Side-chain changes in a minibinder against a nuclease A inhibitor family protein

The target was a nuclease A inhibitor family protein from Emticicia. Its site consisted mostly of loops and included the end of the chain. The binder was a helical miniprotein of 78 residues.

Target sequence: MSEIIQTAEKSFVETLTESVNGLFYPSESDEKIKVIDWQADNPAPFDTILFRKYIGVVPSVRVEVLPWEKFFDAIIIEKDWWTDFEKQRAASFLKVKELITANLTNIEYLRAGNRVEFEAYLIGQDKEGKWKGLKTLIIET

Starting binder sequence: GEEERARAIYRRFRDVSKSMQRALGTNDSEIVVAAALRFFTAEEQAEIEALMERAGVRPRAGENALAFLRRLRRRLFQ

Predicted complex (target, then binder):
Amino acid sequence: MSEIIQTAEKSFVETLTESVNGLFYPSESDEKIKVIDWQADNPAPFDTILFRKYIGVVPSVRVEVLPWEKFFDAIIIEKDWWTDFEKQRAASFLKVKELITANLTNIEYLRAGNRVEFEAYLIGQDKEGKWKGLKTLIIET
Amino acid sequence: GEEERARAIYRRFRDVSKSMQRALGTNDSEIVVAAALRFFTAEEQAEIEALMERAGVRPRAGENALAFLRRLRRRLFQ
Repeated sequence: MSEIIQTAEKSFVETLTESVNGLFYPSESDEKIKVIDWQADNPAPFDTILFRKYIGVVPSVRVEVLPWEKFFDAIIIEKDWWTDFEKQRAASFLKVKELITANLTNIEYLRAGNRVEFEAYLIGQDKEGKWKGLKTLIIET
Repeated sequence: GEEERARAIYRRFRDVSKSMQRALGTNDSEIVVAAALRFFTAEEQAEIEALMERAGVRPRAGENALAFLRRLRRRLFQ
């Protein structure tokens, strides 16, 4: 006897939210990570003008674009002083990175704010062209 | 440049200090900073000492290490 197995599919956003639950992005502070799920009408190509519109910032707010890998490399690349905690955190962020790269294209890393305190956005497009990703607060020196 | 080097050594010192606070199970800034400095070369230790001297701050008994690091950062890079 053959059974049709139906599984409840979690959305990418639900899966991503679960993956970052309890994770903190380390900087001067340790900040929670929020999931972005924007309802873009005209998603491609992404540029900083469109980005500013989505986050609602005035023209004077500094926006910086970085290589998207730098968002993850800062947490995942092992240092000689790491304990088990840092290694486990890196493993968790590696799973997040894998989830993002498997589900999103055109991945961008943007920072909005001043040089010391800024919101960090890691966003990409799903197969419908909608922008999804991660947001956190970074306080740097 | 010299300012970029200062920021880089501060950030590493901060990260190692945060890790030591967690690993040692104490938040005392004197204990945490002493442990963290062991991960630095003598030259790097001298650079960290110079940063503390420039900022006019030192770890204090009973002070939380994260609070000490915030004081140091604010004096150095504000």

In the starting model, binder helix 1 ran past three parts of the target: an acidic loop carrying Ser27, Glu28 and Asp30, a stretch containing Trp81, Phe85 and Glu86, and the terminal Thr141. All structures and outcomes here were computed, and no affinity was measured. Each change was made on the best design so far, called the parent sequence.

Trial 1. With valine 16 changed to alanine, the variant was predicted to outperform the parent sequence as a binder. Both side chains lay against target Trp81 from helix 1. With alanine, binder Arg12 also reached Trp81, Ser19 hydrogen-bonded to its backbone, and Phe39 met target Asp80. The smaller side chain probably let this target loop settle closer. Ala16 was carried forward.

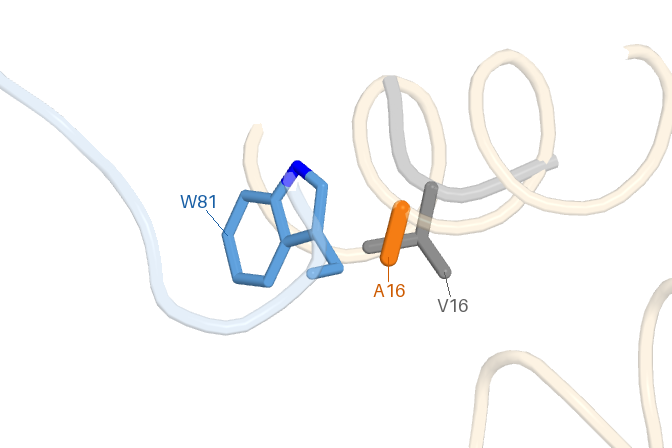
Valine 16 to alanine beside target Trp81, with the old side chain in gray, the new one in orange and the target in blue. The close-ups each come from a single predicted structure, whose polar contacts are dashed; the text counts only contacts that most of the models share.

Trial 2. Arginine 14 to proline was flagged for a predicted loss of affinity. The helix 1 arginine had rested on target Glu28 and formed a salt bridge with it, whereas proline made no lasting contact. Binder Arg7, Tyr10 and Ser19 also lost hydrogen bonds to the target. Proline probably left Glu28 uncovered and, lacking a backbone amide hydrogen, may have strained the helix. The change was dropped.

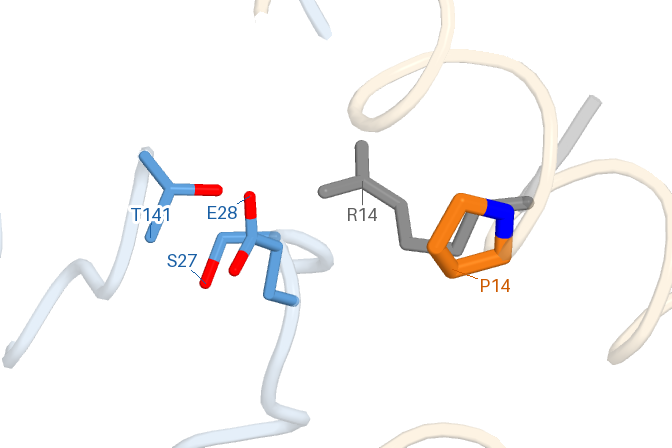
Arginine 14 to proline, with target Ser27, Glu28 and Thr141.

Trial 3. If tested, phenylalanine 40 to valine was expected to come out far behind the parent sequence. This binder loop residue had only grazed target Trp81, yet the variant could not be placed on the target with confidence. So light a contact hardly explained the loss, and the ring may also have supported the binder's own fold. Phe40 stayed.

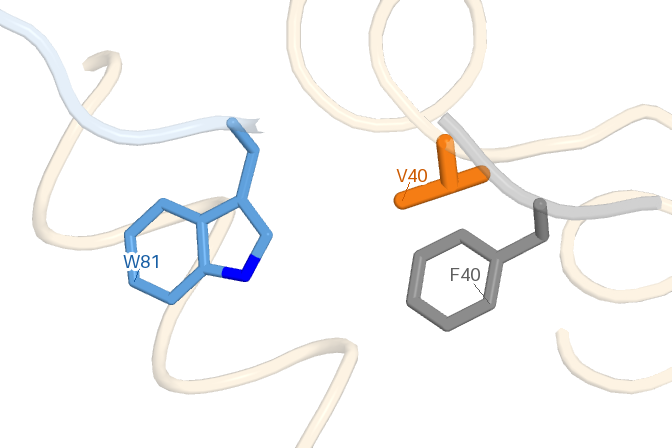
Phenylalanine 40 to valine, near target Trp81.

Trial 4. Versus the parent sequence, the alanine 16 to arginine variant was predicted to be a much weaker binder. Alanine had sat directly against target Trp81, and with arginine no reliable complex emerged. A long, charged side chain probably could not fit a space that suited a methyl group. Ala16 was retained.

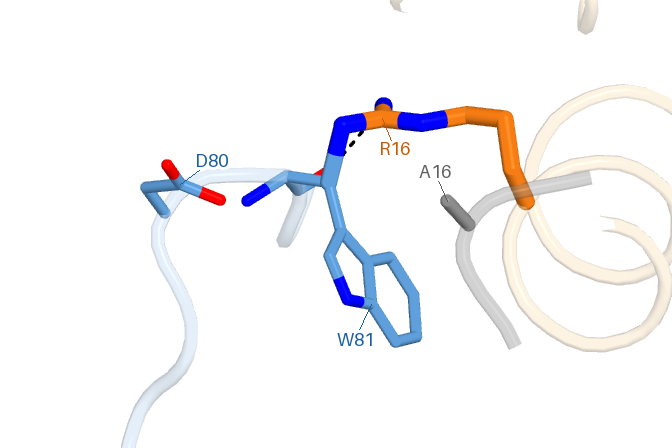
Alanine 16 to arginine, with target Asp80 and Trp81.

Trial 5. Aspartate 15 to threonine weakened predicted binding. Threonine preserved this helix 1 position's packing against target Trp81 and added a hydrogen bond to it, while binder Ser19 lost its bond to the Trp81 backbone. The branched shape or the missing charge may have outweighed the new bond. The parent sequence stood.

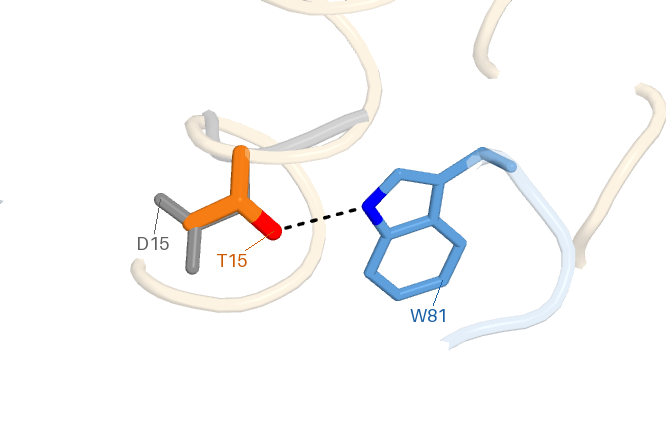
Aspartate 15 to threonine, beside target Trp81.

Trial 6. With arginine 14 changed to glutamate, the parent sequence was predicted to remain the better binder. Glutamate still touched target Glu28, but the salt bridge gave way to neighbouring negative charges. Binder Tyr10 also lost its hydrogen bond to Glu28 and its contact with target Thr141. Repulsion from the acidic loop was a likely cause, and the change was set aside.

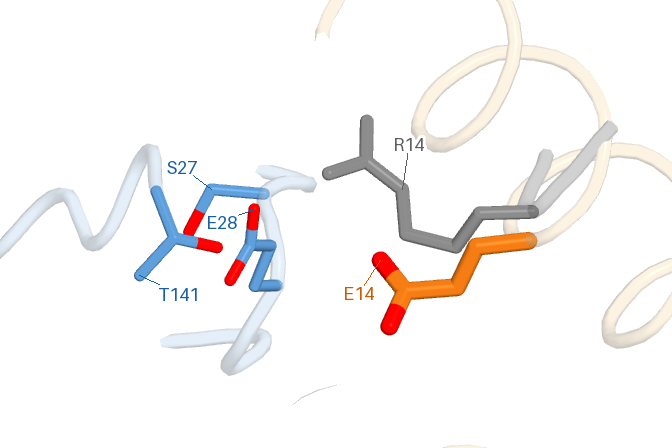
Arginine 14 to glutamate, with target Ser27, Glu28 and Thr141.

Trial 7. Methionine 20 to valine drew a flag for a computed drop in affinity. The helix 1 methionine had brushed target Trp81, and the shorter valine had no stable contact with the target. Binder Arg22 also came close to the like-charged target Arg89. Methionine's reach may have helped fill the edge of the space around Trp81, and it was kept.

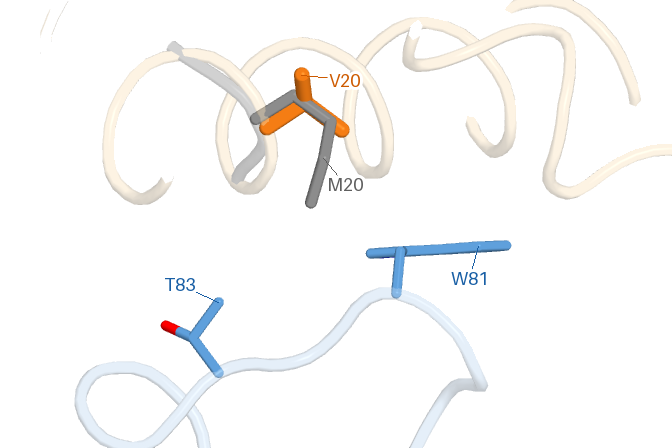
Methionine 20 to valine, with target Trp81 and Thr83.

Trial 8. Aspartate 15 to leucine was expected to finish far behind the parent sequence in a binding test. Aspartate had lain against target Trp81, but the leucine variant had no dependable binding arrangement. Although leucine often packs well on aromatic rings, this position seemed to need a small or polar group. The change was discarded.

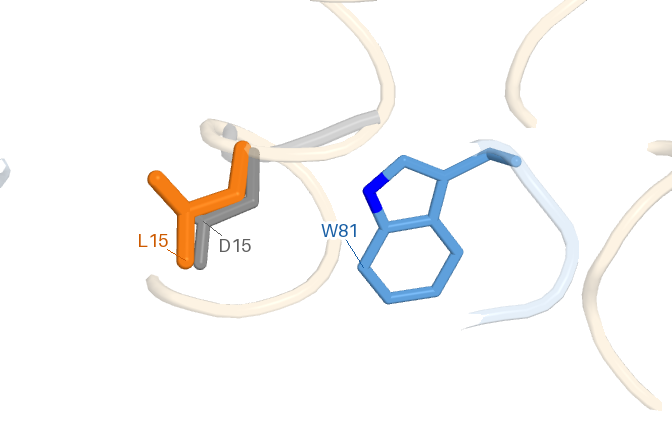
Aspartate 15 to leucine, beside target Trp81.

Trial 9. Against the parent sequence, the arginine 71 to glutamate variant was modelled as about an equally good binder. Neither residue at this helix 4 position held a contact with the target. Nearby, binder Arg73 traded its packing on target Thr141 for a hydrogen bond to the backbone of Glu140. The charge reversal apparently lay too far from the site to matter, and it was not adopted.

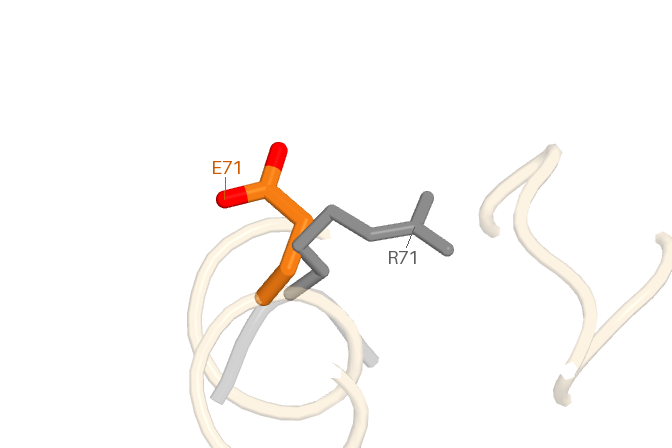
Arginine 71 to glutamate, with no target residue close enough to be drawn.

Trial 10. Arginine 7 to glutamate weakened binding in the prediction. From helix 1, arginine had touched target Thr141 and hydrogen-bonded to its backbone. Glutamate instead formed a salt bridge with target Arg115, while binder Tyr10 lost its hold on Glu28 and Thr141, and binder Arg14 lost its salt bridge to Glu28. The new charge pair apparently did not repay those losses. Arg7 stayed.

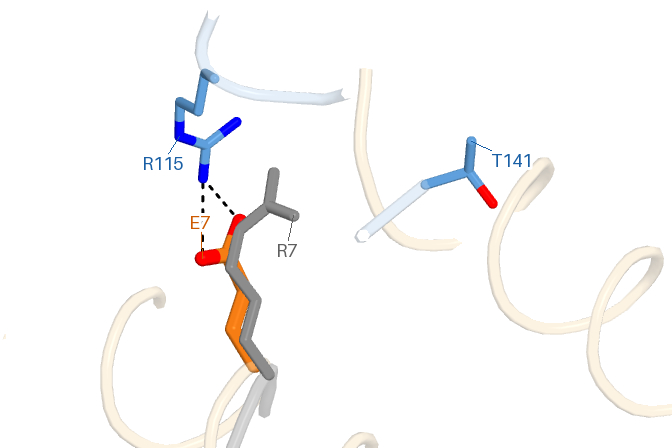
Arginine 7 to glutamate, with target Arg115 and Thr141.

Trial 11. Once arginine 14 was changed to phenylalanine, the variant was predicted to outperform the parent sequence by a wide margin. The ring kept the packing on target Glu28 without the salt bridge. Binder Arg7 gained contact with target Arg115, Arg11 met target Glu140, and Asp15 hydrogen-bonded to target Trp81, although Arg7, Tyr10 and Ser19 lost hydrogen bonds. Most of these shifts had also accompanied proline, so the gain more plausibly came from the ring itself, a broad, rigid surface laid against Glu28. Phe14 joined Ala16 in the parent sequence.

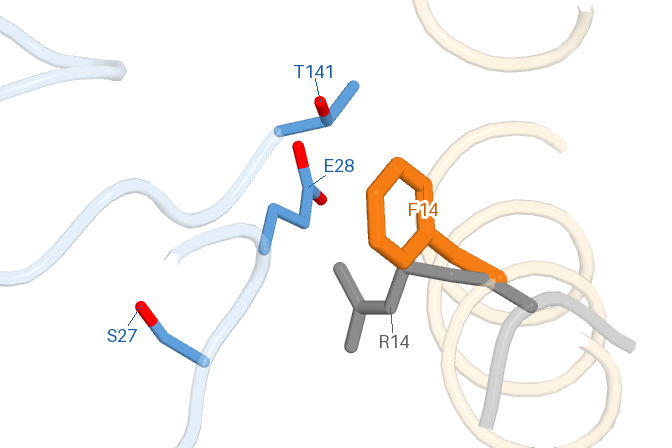
Arginine 14 to phenylalanine, with target Ser27, Glu28 and Thr141.

Trial 12. Alanine 16 to tryptophan was flagged for a large predicted loss of affinity. Where alanine had fitted against target Trp81, tryptophan left the binder without a credible placement. Together with valine and arginine, this suggested a size limit, with a little extra bulk costly and much more incompatible with the interface. Ala16 remained.

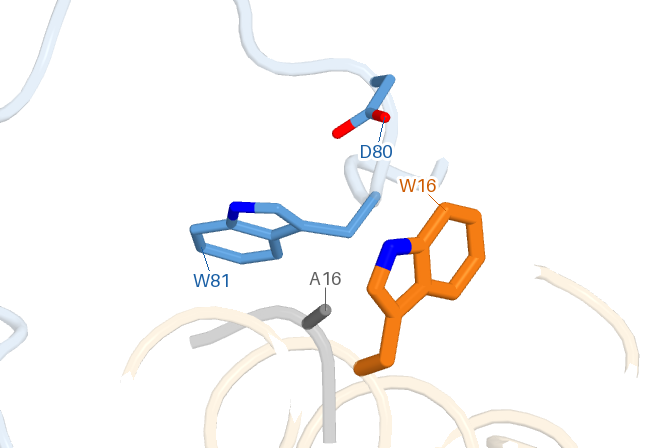
Alanine 16 to tryptophan, with target Asp80 and Trp81.

Trial 13. Arginine 71 to glutamate, now made alongside Phe14, was expected to come out roughly level with the parent sequence. The position again stayed clear of the target, and this time no contacts shifted elsewhere. Either charge seemed acceptable there, and the parent sequence kept Arg71.

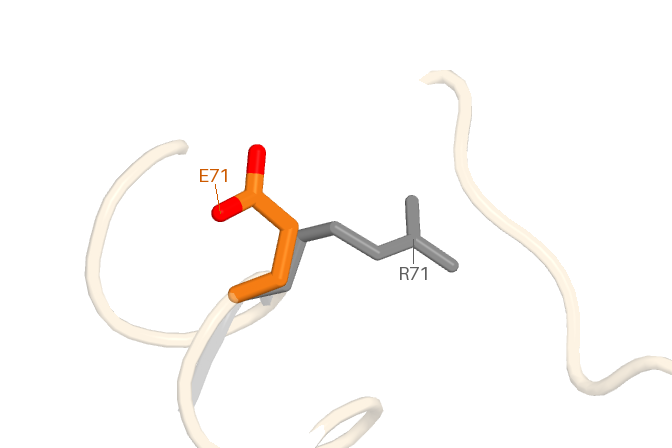
Arginine 71 to glutamate, with no target residue near enough to show.

Trial 14. Compared with the parent sequence, the aspartate 15 to glutamate variant was predicted to be the weaker binder. Glutamate still leaned on target Trp81 but gave up the hydrogen bond to it, reaching instead to form a salt bridge with target Lys79 and a hydrogen bond with Trp82. Binder Arg11 lost its packing on target Thr141. Since the charge was unchanged, the extra length probably disturbed the fit. Asp15 was kept.

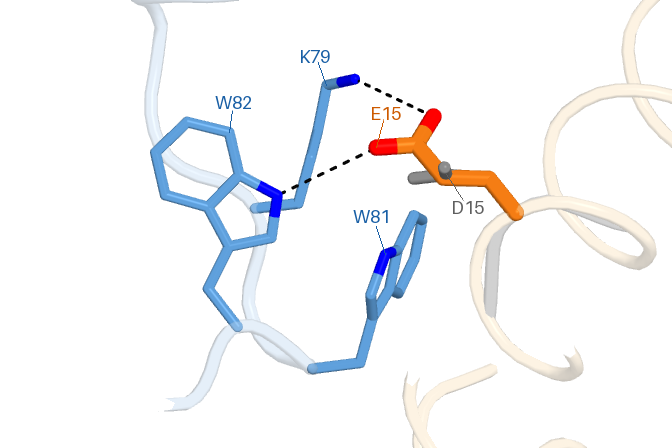
Aspartate 15 to glutamate, with target Lys79, Trp81 and Trp82.

Trial 15. Alanine 23 to threonine greatly weakened modelled binding. The helix 1 alanine had only skimmed target Thr83, whereas threonine pressed against it. Binder Ser19 regained its bond to the target Trp81 backbone, but Arg11 and Arg12 lost their packing on Thr141 and Trp81, respectively. The added bulk may have levered the earlier part of the helix out of place. The change was dropped.

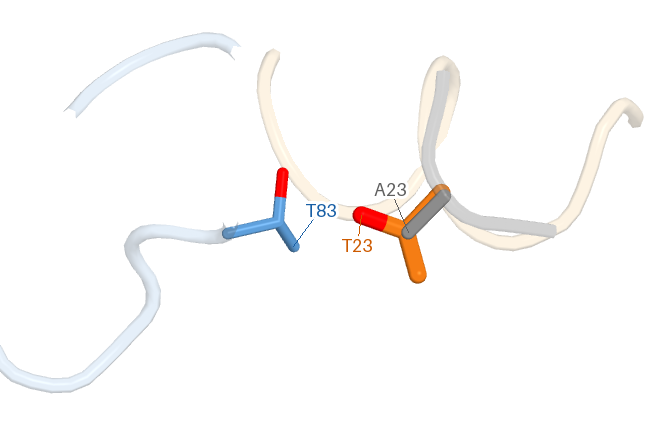
Alanine 23 to threonine, beside target Thr83.

Trial 16. With aspartate 15 changed to valine, the parent sequence was predicted to be by far the better binder. Aspartate had both packed against and hydrogen-bonded to target Trp81, while the variant gave no trustworthy complex. Valine resembles threonine in shape but lacks its hydroxyl. Although the two were tried on different parents, valine's larger loss, like leucine's, pointed to a need for polarity. Asp15 stayed.

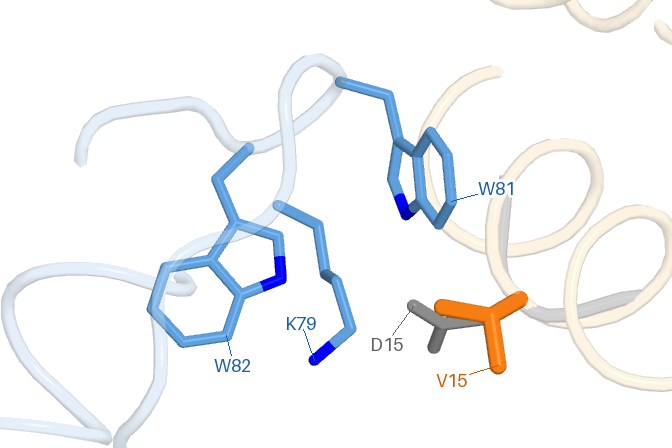
Aspartate 15 to valine, laid onto the parent's pose, with target Lys79, Trp81 and Trp82.

Trial 17. Glutamate 47 to leucine was flagged for a predicted gain in affinity. Neither side chain at this helix 3 position made a persistent contact with the target, so the contacts did not explain the result. Leucine may have steadied the binder's fold, or removing a negative charge may have suited the acidic site. Leu47 was carried forward.

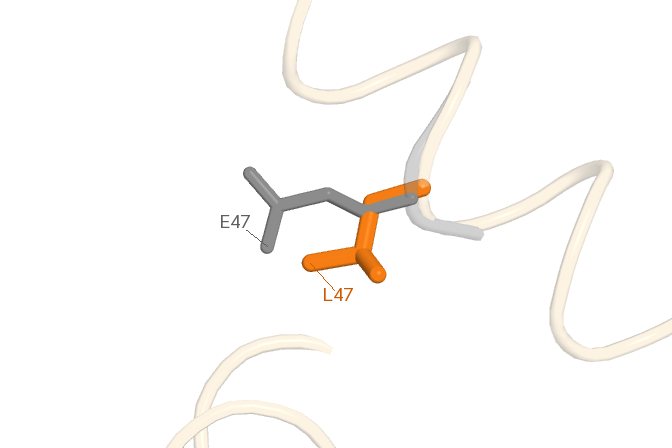
Glutamate 47 to leucine, with no target residue close enough to appear.

The best design overall combined valine 16 to alanine, arginine 14 to phenylalanine and glutamate 47 to leucine. It was predicted to bind far better than the starting design, and its interface was modelled with confidence.

Final binder sequence: GEEERARAIYRRFFDASKSMQRALGTNDSEIVVAAALRFFTAEEQALIEALMERAGVRPRAGENALAFLRRLRRRLFQ

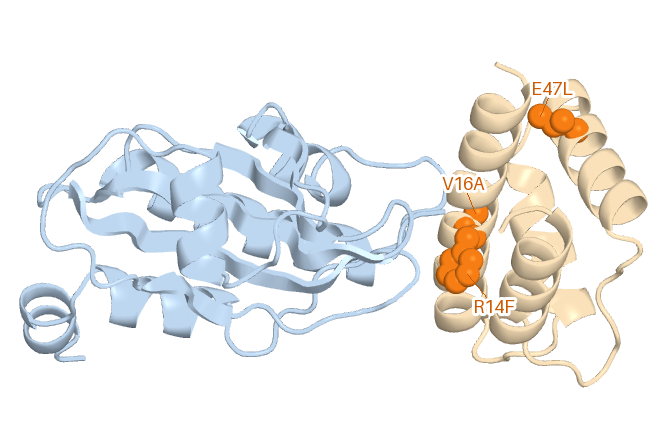
The whole final complex, with the target in pale blue, the binder in pale orange and the side chains that differ from the start as orange spheres.

The predictions favored a binder that enclosed target Trp81 closely, using Arg12, Asp15, Ala16, Phe39 and Phe40. Binder positions 16 and 23 did best with alanine, and position 15 with the short, polar aspartate. Phe40 and Met20 were both preferred to valine despite their light contacts. At the target's acidic loop, the favored partner for Glu28 was an aromatic ring at binder position 14, while binder Arg73 and Lys18 supplied salt bridges to Glu28 and Asp30.

Binder Arg7, Tyr10, Arg11, Arg73 and Phe77 gathered around target Thr141, and binder Ser19 and Arg22 held target Glu86, though of these only Arg7 was varied. Away from the interface, leucine was favored over glutamate at position 47, and position 71 accepted either charge. The predictions argued against bulk at binder positions 16 and 23, hydrophobic, branched or longer replacements for Asp15, proline or glutamate at 14, and glutamate at 7, even where the change brought a new salt bridge.